# A minibinder against a Paenibacillaceae thioredoxin

The target was a thioredoxin from Paenibacillaceae, one of a family of small proteins that reduce disulfides.

Target sequence: MKPVNVNDTNADEQIRSHALTLLDFGAVWCPPCRTLLPILDELGEAYGSSLSILKLDCDESPETAAAYGVMSMPTVILFKNGEPVEKLVGLRSKAGYQAIIDRYLPASAGSTPANG

Starting binder, 63 residues: MSEEFKRRLEELMREYPQYADEFLRMFEEERREGGDYYEGENVYYDMYKNFKWFVKMKKRAEA

The two are predicted to dock like this:
Amino acid sequence: MKPVNVNDTNADEQIRSHALTLLDFGAVWCPPCRTLLPILDELGEAYGSSLSILKLDCDESPETAAAYGVMSMPTVILFKNGEPVEKLVGLRSKAGYQAIIDRYLPASAGSTPANG
Amino acid sequence: MSEEFKRRLEELMREYPQYADEFLRMFEEERREGGDYYEGENVYYDMYKNFKWFVKMKKRAEA
């Protein structure tokens, strides 16, 4: 899905609204956080409706950052059914994020039908 | 330019020595998979800004 900005008022609700959610904790001053933005766009295209992607600015939303123990940026947390299951501190490659996300995807049902 | 942020980082770490050791271990360990981005000229600016955030969050947690 396309990445969506969240803040302290709606982050918890958005995390709970999807089975699998990737939340990016960043800041405007953070150069590797800017490098991560196009990676998030690519992940959104790759996973479609299977992955909700959220972005949070820690300076604007310090309560959510504190609630999840974000001690440096960028930090990316993967949530399964509203619960944190992976915490990735520092910038990773797109493949690094995909390897983690793939562990939590439900089994695909697309292998049986022959319809084009 | 990296020398300036290295000096600023060192000054801030001297002000908060109890947090500096923990931060350095965390920063090195957690960013090993980030590759070359966290090496060379960018590292001191990134460390300085992140250490300021780390101190803020440690103070918040201890308050």

The site ran from the target's Trp29, Pro31 and Pro32, beside the active-site cysteines, across the Val70 to Pro74 loop to the Val89 to Arg92 segment. The binder met it with its second and third helices and the loop between them. Every structure and binding outcome here was computed, and none was measured.

## The connecting loop and third helix

Step 1 applied E30Q, Y38V, K49V and M57I to the starting design, the first incumbent, and was predicted to destabilize binding. Binder Glu30, Lys49 and Met57 had rested on target Val89, Trp29 and Ala66/Met71, respectively. Binder Tyr38 had lain against Pro32 and Leu91, hydrogen-bonding to the Leu91 backbone. Valine lacks tyrosine's reach, but the mutant could not be placed reliably and no single cause emerged.

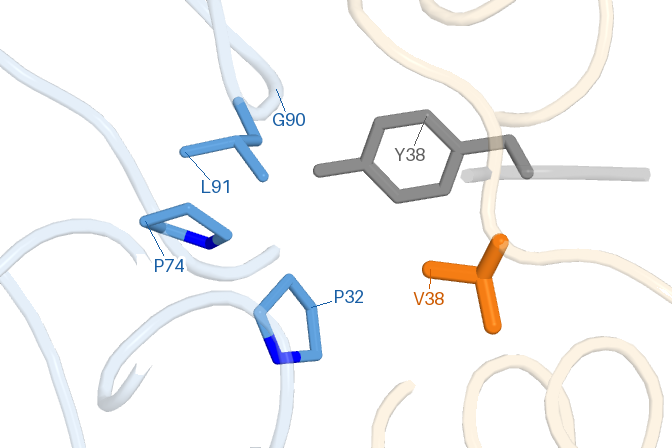
Y38V beside target Pro32 and Leu91, with the old side chain gray, the new one orange and target residues blue. In every panel, a dashed line is a polar contact in that particular model; the discussion ignores those that don't recur across predictions.

Step 2 altered the binder's loop by N42D, leaving its predicted grip about the same. Asn42 had made no lasting contact, whereas Asp42 touched target Pro31. Binder Glu30 gained a salt bridge to Arg92 and Asp36 engaged Leu91, while Glu33 and Tyr37 let go of those same target residues. This looked like an even trade, and the incumbent stayed.

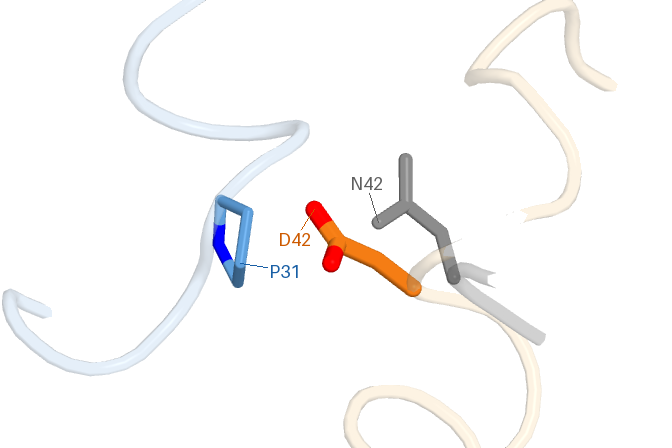
N42D beside target Pro31.

Step 3, K49V with M57V, was predicted to reduce affinity. No trustworthy complex was obtained. Long side chains that had reached target Trp29 and Ala66/Met71 had both become short, β-branched valines, which also suit helices poorly. Either effect might have mattered.

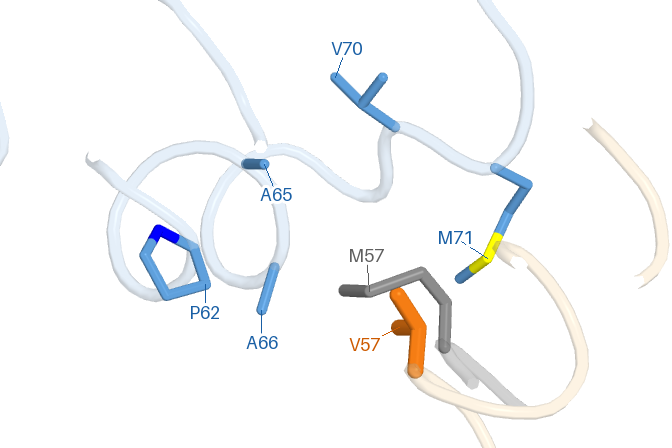
M57V near target Ala66 and Met71.

Once K58Y was made in step 4, the predicted interaction was undermined. Binder Lys58, on the third helix, had lain against target Met71, and the mutant's placement was uncertain. A rigid ring may fit poorly where a flexible chain had served.

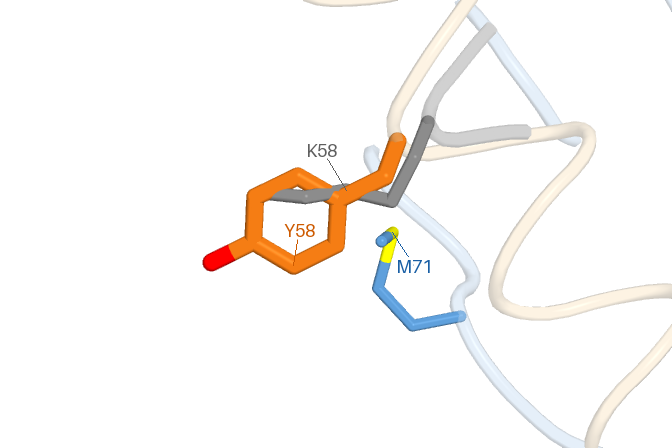
K58Y beside target Met71.

## Around target Trp29 and Met73

Step 5 combined E33L, Y37K, N50V and F54Q, and the computed verdict was destabilizing. Binder Glu33 had touched target Arg92, Tyr37 had touched Leu91, and Phe54 had covered Met71. Binder Asn50 had sat against Trp29 and Ser72 while hydrogen-bonding to the Met73 backbone, which valine's side chain cannot do. With no dependable pose, the four effects could not be separated.

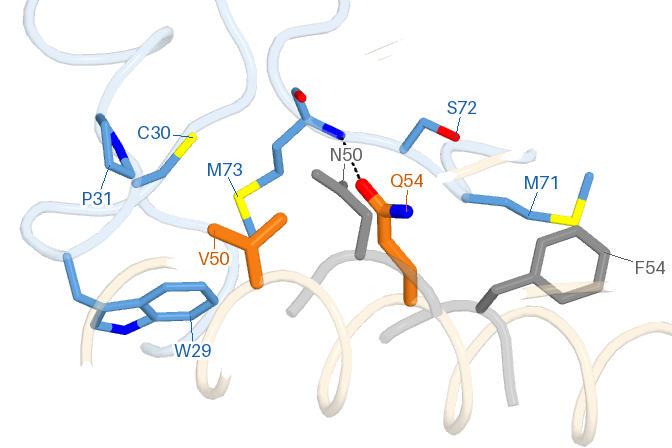
N50V and F54Q near target Trp29, Met71, Ser72 and Met73.

Step 6 introduced K49E, which kept the modelled grip roughly as it was. Glutamate leaned on target Trp29 as lysine had, suggesting that the aliphatic stem mattered more than the charge. The starting design remained the incumbent.

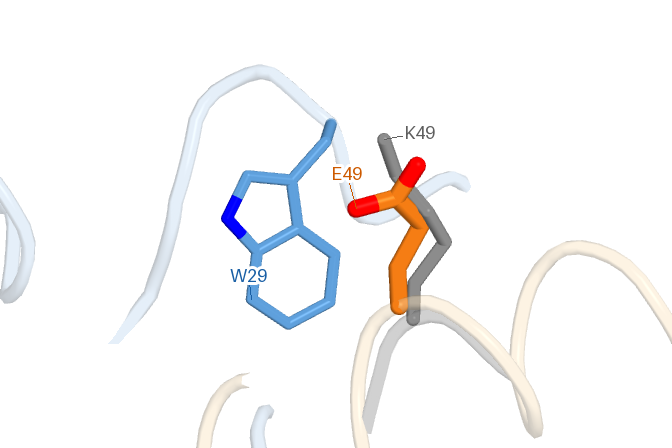
K49E beside target Trp29.

Step 7 brought E30M, Y37A, N42D and W53Y together, and was predicted to be strongly affinity-enhancing. On the second helix, binder Met30 kept the contact with target Val89 and added Gly90, plausibly suiting this nonpolar patch better than a carboxylate. Ala37 retained Leu91 and added Arg92, while Asp42 had no persistent partner.

On the third helix, binder Trp53 had touched target Cys58, Ala65, Met71 and Met73 and hydrogen-bonded to the Val70 backbone. The smaller Tyr53 gave up Ala65 and that bond but reached Trp29. Binder Glu41 also settled against Pro31 and Pro32. No mutation could be credited individually, though N42D alone had done little. All four were carried forward in the new incumbent.

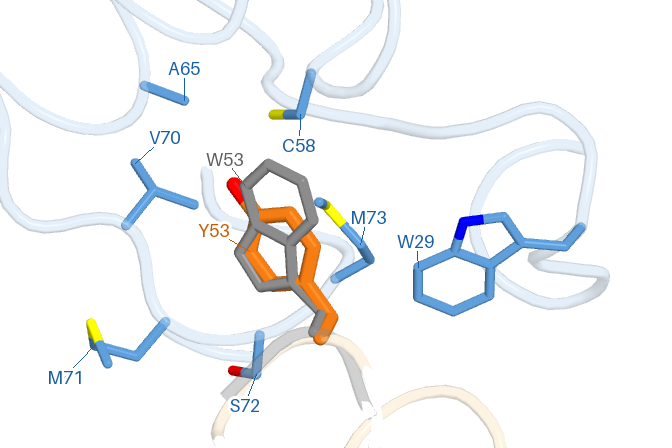
W53Y among target Trp29, Cys58, Val70, Met71 and Met73.

With N50Q in place in step 8, the interaction was predicted to weaken. Glutamine preserved the hydrogen bond to the target's Met73 backbone but lost Ser72. Binder Glu41 left both prolines and Tyr45 lost its hydrogen bond to the Trp29 backbone, despite new contacts such as a salt bridge from binder Glu33 to Arg92. The extra methylene probably nudged the binder out of register.

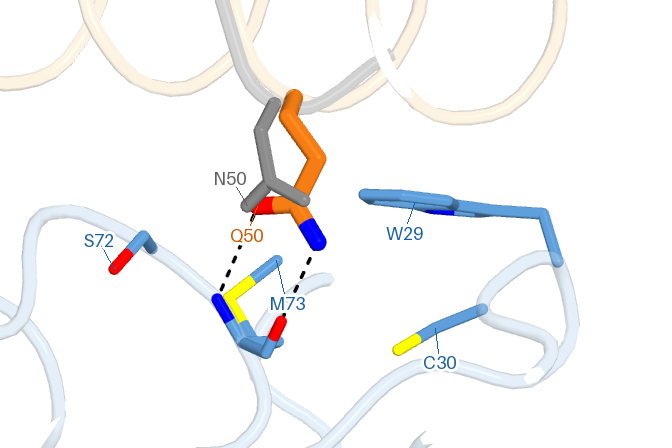
N50Q near target Trp29, Ser72 and Met73.

Step 9, comprising D46A, N50K, Y53W and K56R, was computed to destabilize binding. Binder Lys50, like glutamine, held the target's Met73 backbone but lost Ser72. Trp53 recovered its bond to Val70 while leaving Trp29 and Met71. Positions 46 and 56 exchanged glancing contacts with Pro32 and Asp59 for Pro31 and Pro62. Binder Tyr38 also lost its bond to Leu91, suggesting a shift across the whole interface.

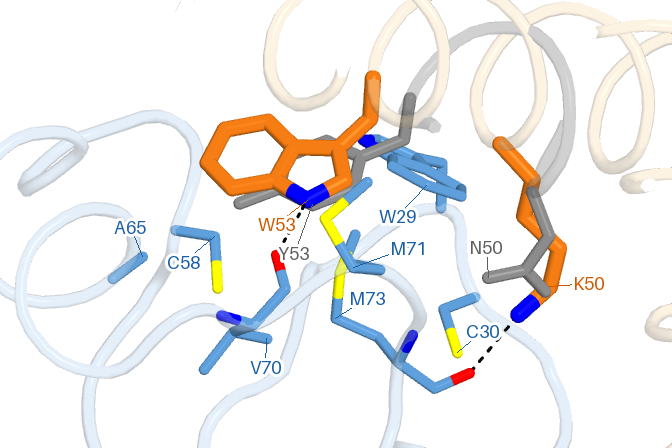
Y53W and N50K near target Trp29, Val70, Met71 and Met73.

## The proline edge and the Leu91 segment

In step 10, Y45R greatly loosened the predicted grip. Binder Tyr45, early in the third helix, had stacked against target Pro31 and hydrogen-bonded to the Trp29 backbone. Arginine kept neither interaction, and contacts with Pro32, Ser72 and Met71 were lost elsewhere. Aromatic rings sit well against proline, and this one seemed to anchor the edge of the interface.

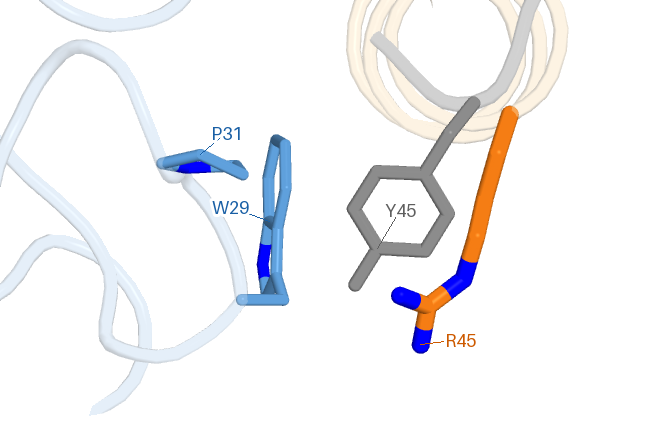
Y45R beside target Trp29 and Pro31.

Step 11 paired M30H with G34M and was predicted to reduce affinity sharply. Binder His30 hydrogen-bonded to the target's Gly90 backbone but abandoned Val89. Met34 pressed against Leu91, which glycine had only grazed, and binder Tyr38 lost both its packing and its hydrogen bond there. The added bulk may have displaced the tyrosine, though the histidine could also have contributed.

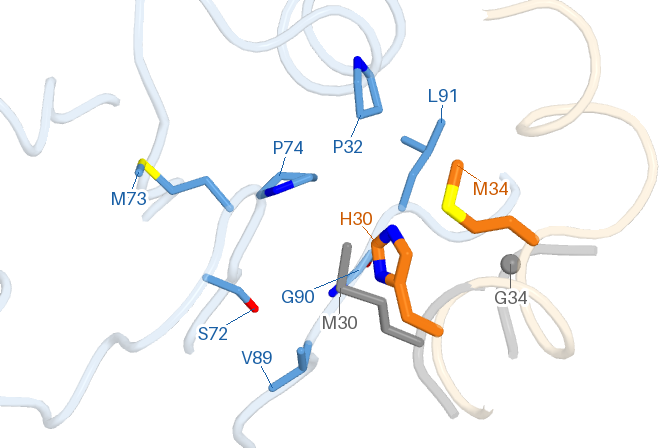
M30H and G34M near target Val89, Gly90 and Leu91.

After E41K and K49H in step 12, the modelled interaction was essentially preserved. In the binder's loop, Lys41 kept target Pro32 and traded Pro31 for a hydrogen bond to Thr35. His49 lay on Trp29 as lysine had. Both positions appeared tolerant, and the incumbent was retained.

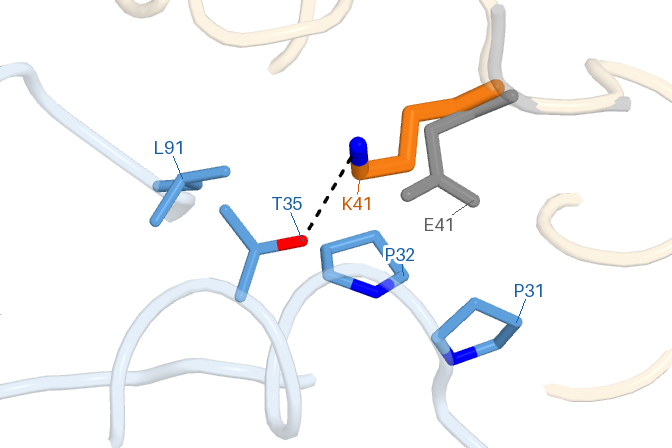
E41K near target Pro31, Pro32 and Thr35.

Step 13 made E41D, D46N, F54Y and R60E, with a strongly destabilizing predicted verdict. Binder Asp41 lost both target prolines, perhaps lacking the reach of glutamate or lysine, while Asn46 now touched them. Tyr54 stayed on Met71 as phenylalanine had, but Glu60 lost arginine's contact with Ala66. Binder Tyr45 also lost Pro31 and its bond to the Trp29 backbone, echoing step 10, though which mutation disturbed it was unclear.

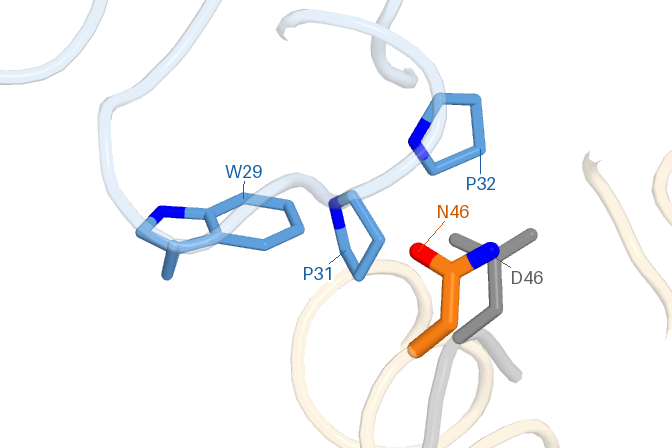
D46N near target Trp29, Pro31 and Pro32.

Step 14 altered the binder by G34N, A37I, Y38I and R60E, and its predicted hold became much weaker. Gly34, Ala37 and Tyr38 had all bordered target Leu91, and Arg60 had reached Ala66. Enlarging the small residues while removing the aromatic ring could have spoiled the fit around Leu91, but no credible pose was available to confirm this.

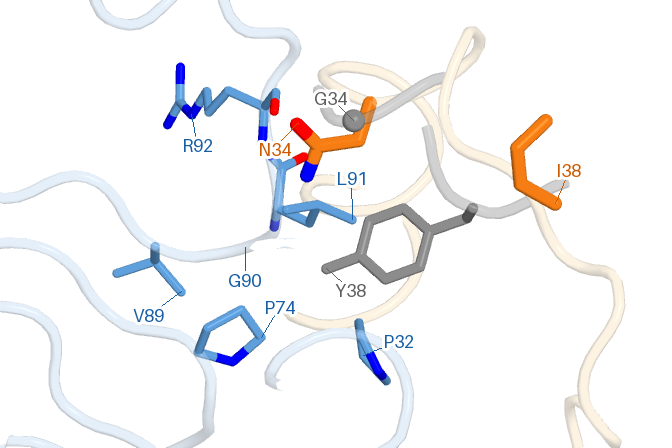
Y38I and G34N near target Pro32, Leu91 and Arg92.

## Outside the contact surface

Step 15, M47A on the binder's third helix, was predicted to enhance affinity. Neither side chain touched the target consistently, so contacts did not explain the gain. Alanine favors helices and may have helped the binder's own fold. This became the incumbent.

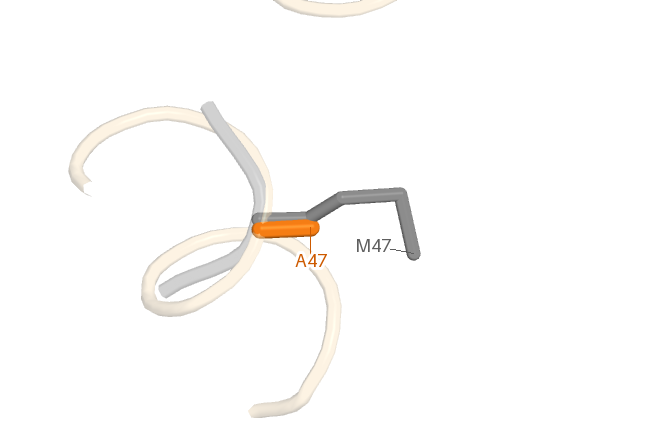
M47A, with no target residue close enough to draw.

Once M1S and E11R were added in step 16, the predicted interaction was strengthened. These positions, at the binder's N-terminus and on its first helix, made no lasting target contact before or after, leaving the improvement unexplained. Both mutations were kept.

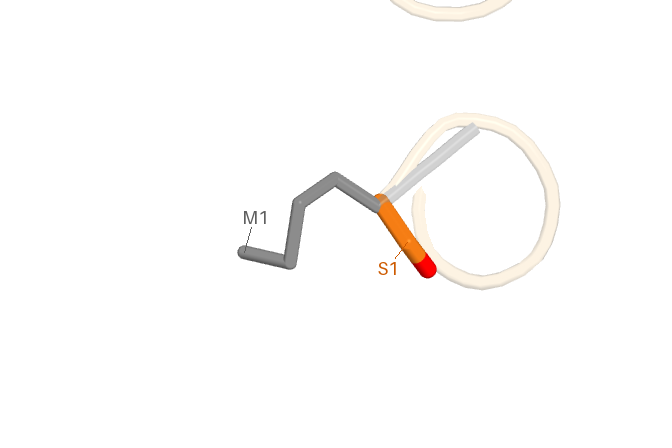
M1S, with no target residue close enough to draw.

## What the target wants from a binder

The best design came from step 16 and carried M1S, E11R, E30M, Y37A, N42D, M47A and W53Y. It had a confidently modelled interface and was predicted to bind far better than the start.

Final sequence: SSEEFKRRLERLMREYPQYADEFLRMFEEMRREGGDAYEGEDVYYDAYKNFKYFVKMKKRAEA

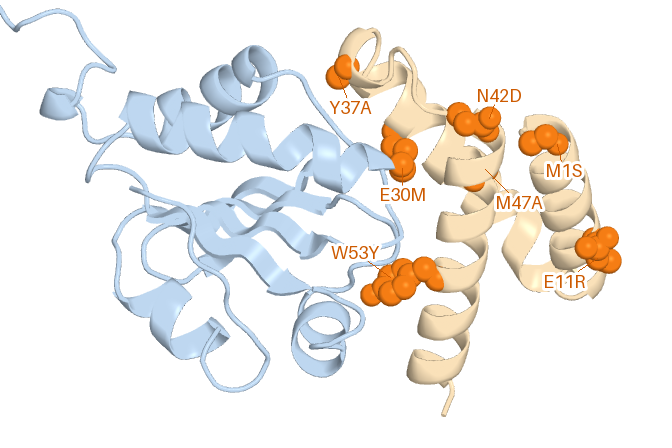
The final complex, with the target pale blue, the binder pale orange and side chains that differ from the start as orange spheres.

The predictions favored a binder that covered exposed nonpolar residues while hydrogen-bonding to the target's backbone. Binder Tyr45 did this at Pro31 and Trp29, Asn50 at Trp29 and Met73, and Tyr38 at Pro32 and Leu91. Single mutations supported the tyrosine at 45 and the short amide at 50, whereas the case for Tyr38 rested on combinations.

Around these anchors, the favored design placed Met30 on target Val89 and Gly90, and small residues at 34 and 37 beside Leu91. Binder Tyr53 lay among Trp29, Cys58, Met71 and Met73, with Phe54, Met57 and a flexible Lys58 covering Met71. Salt bridges joined binder Glu33 to target Arg92 and binder Lys56 to target Asp59. Positions 41 and 49 accepted either charge, and changes away from the interface also helped.

The predictions argued against arginine at 45, a longer side chain at 50 and tyrosine at 58. Less certainly, since these appeared only in combinations, they disfavored bulk at 34, aspartate at 41, glutamate at 60 and β-branched residues at 38, 49, 50 and 57.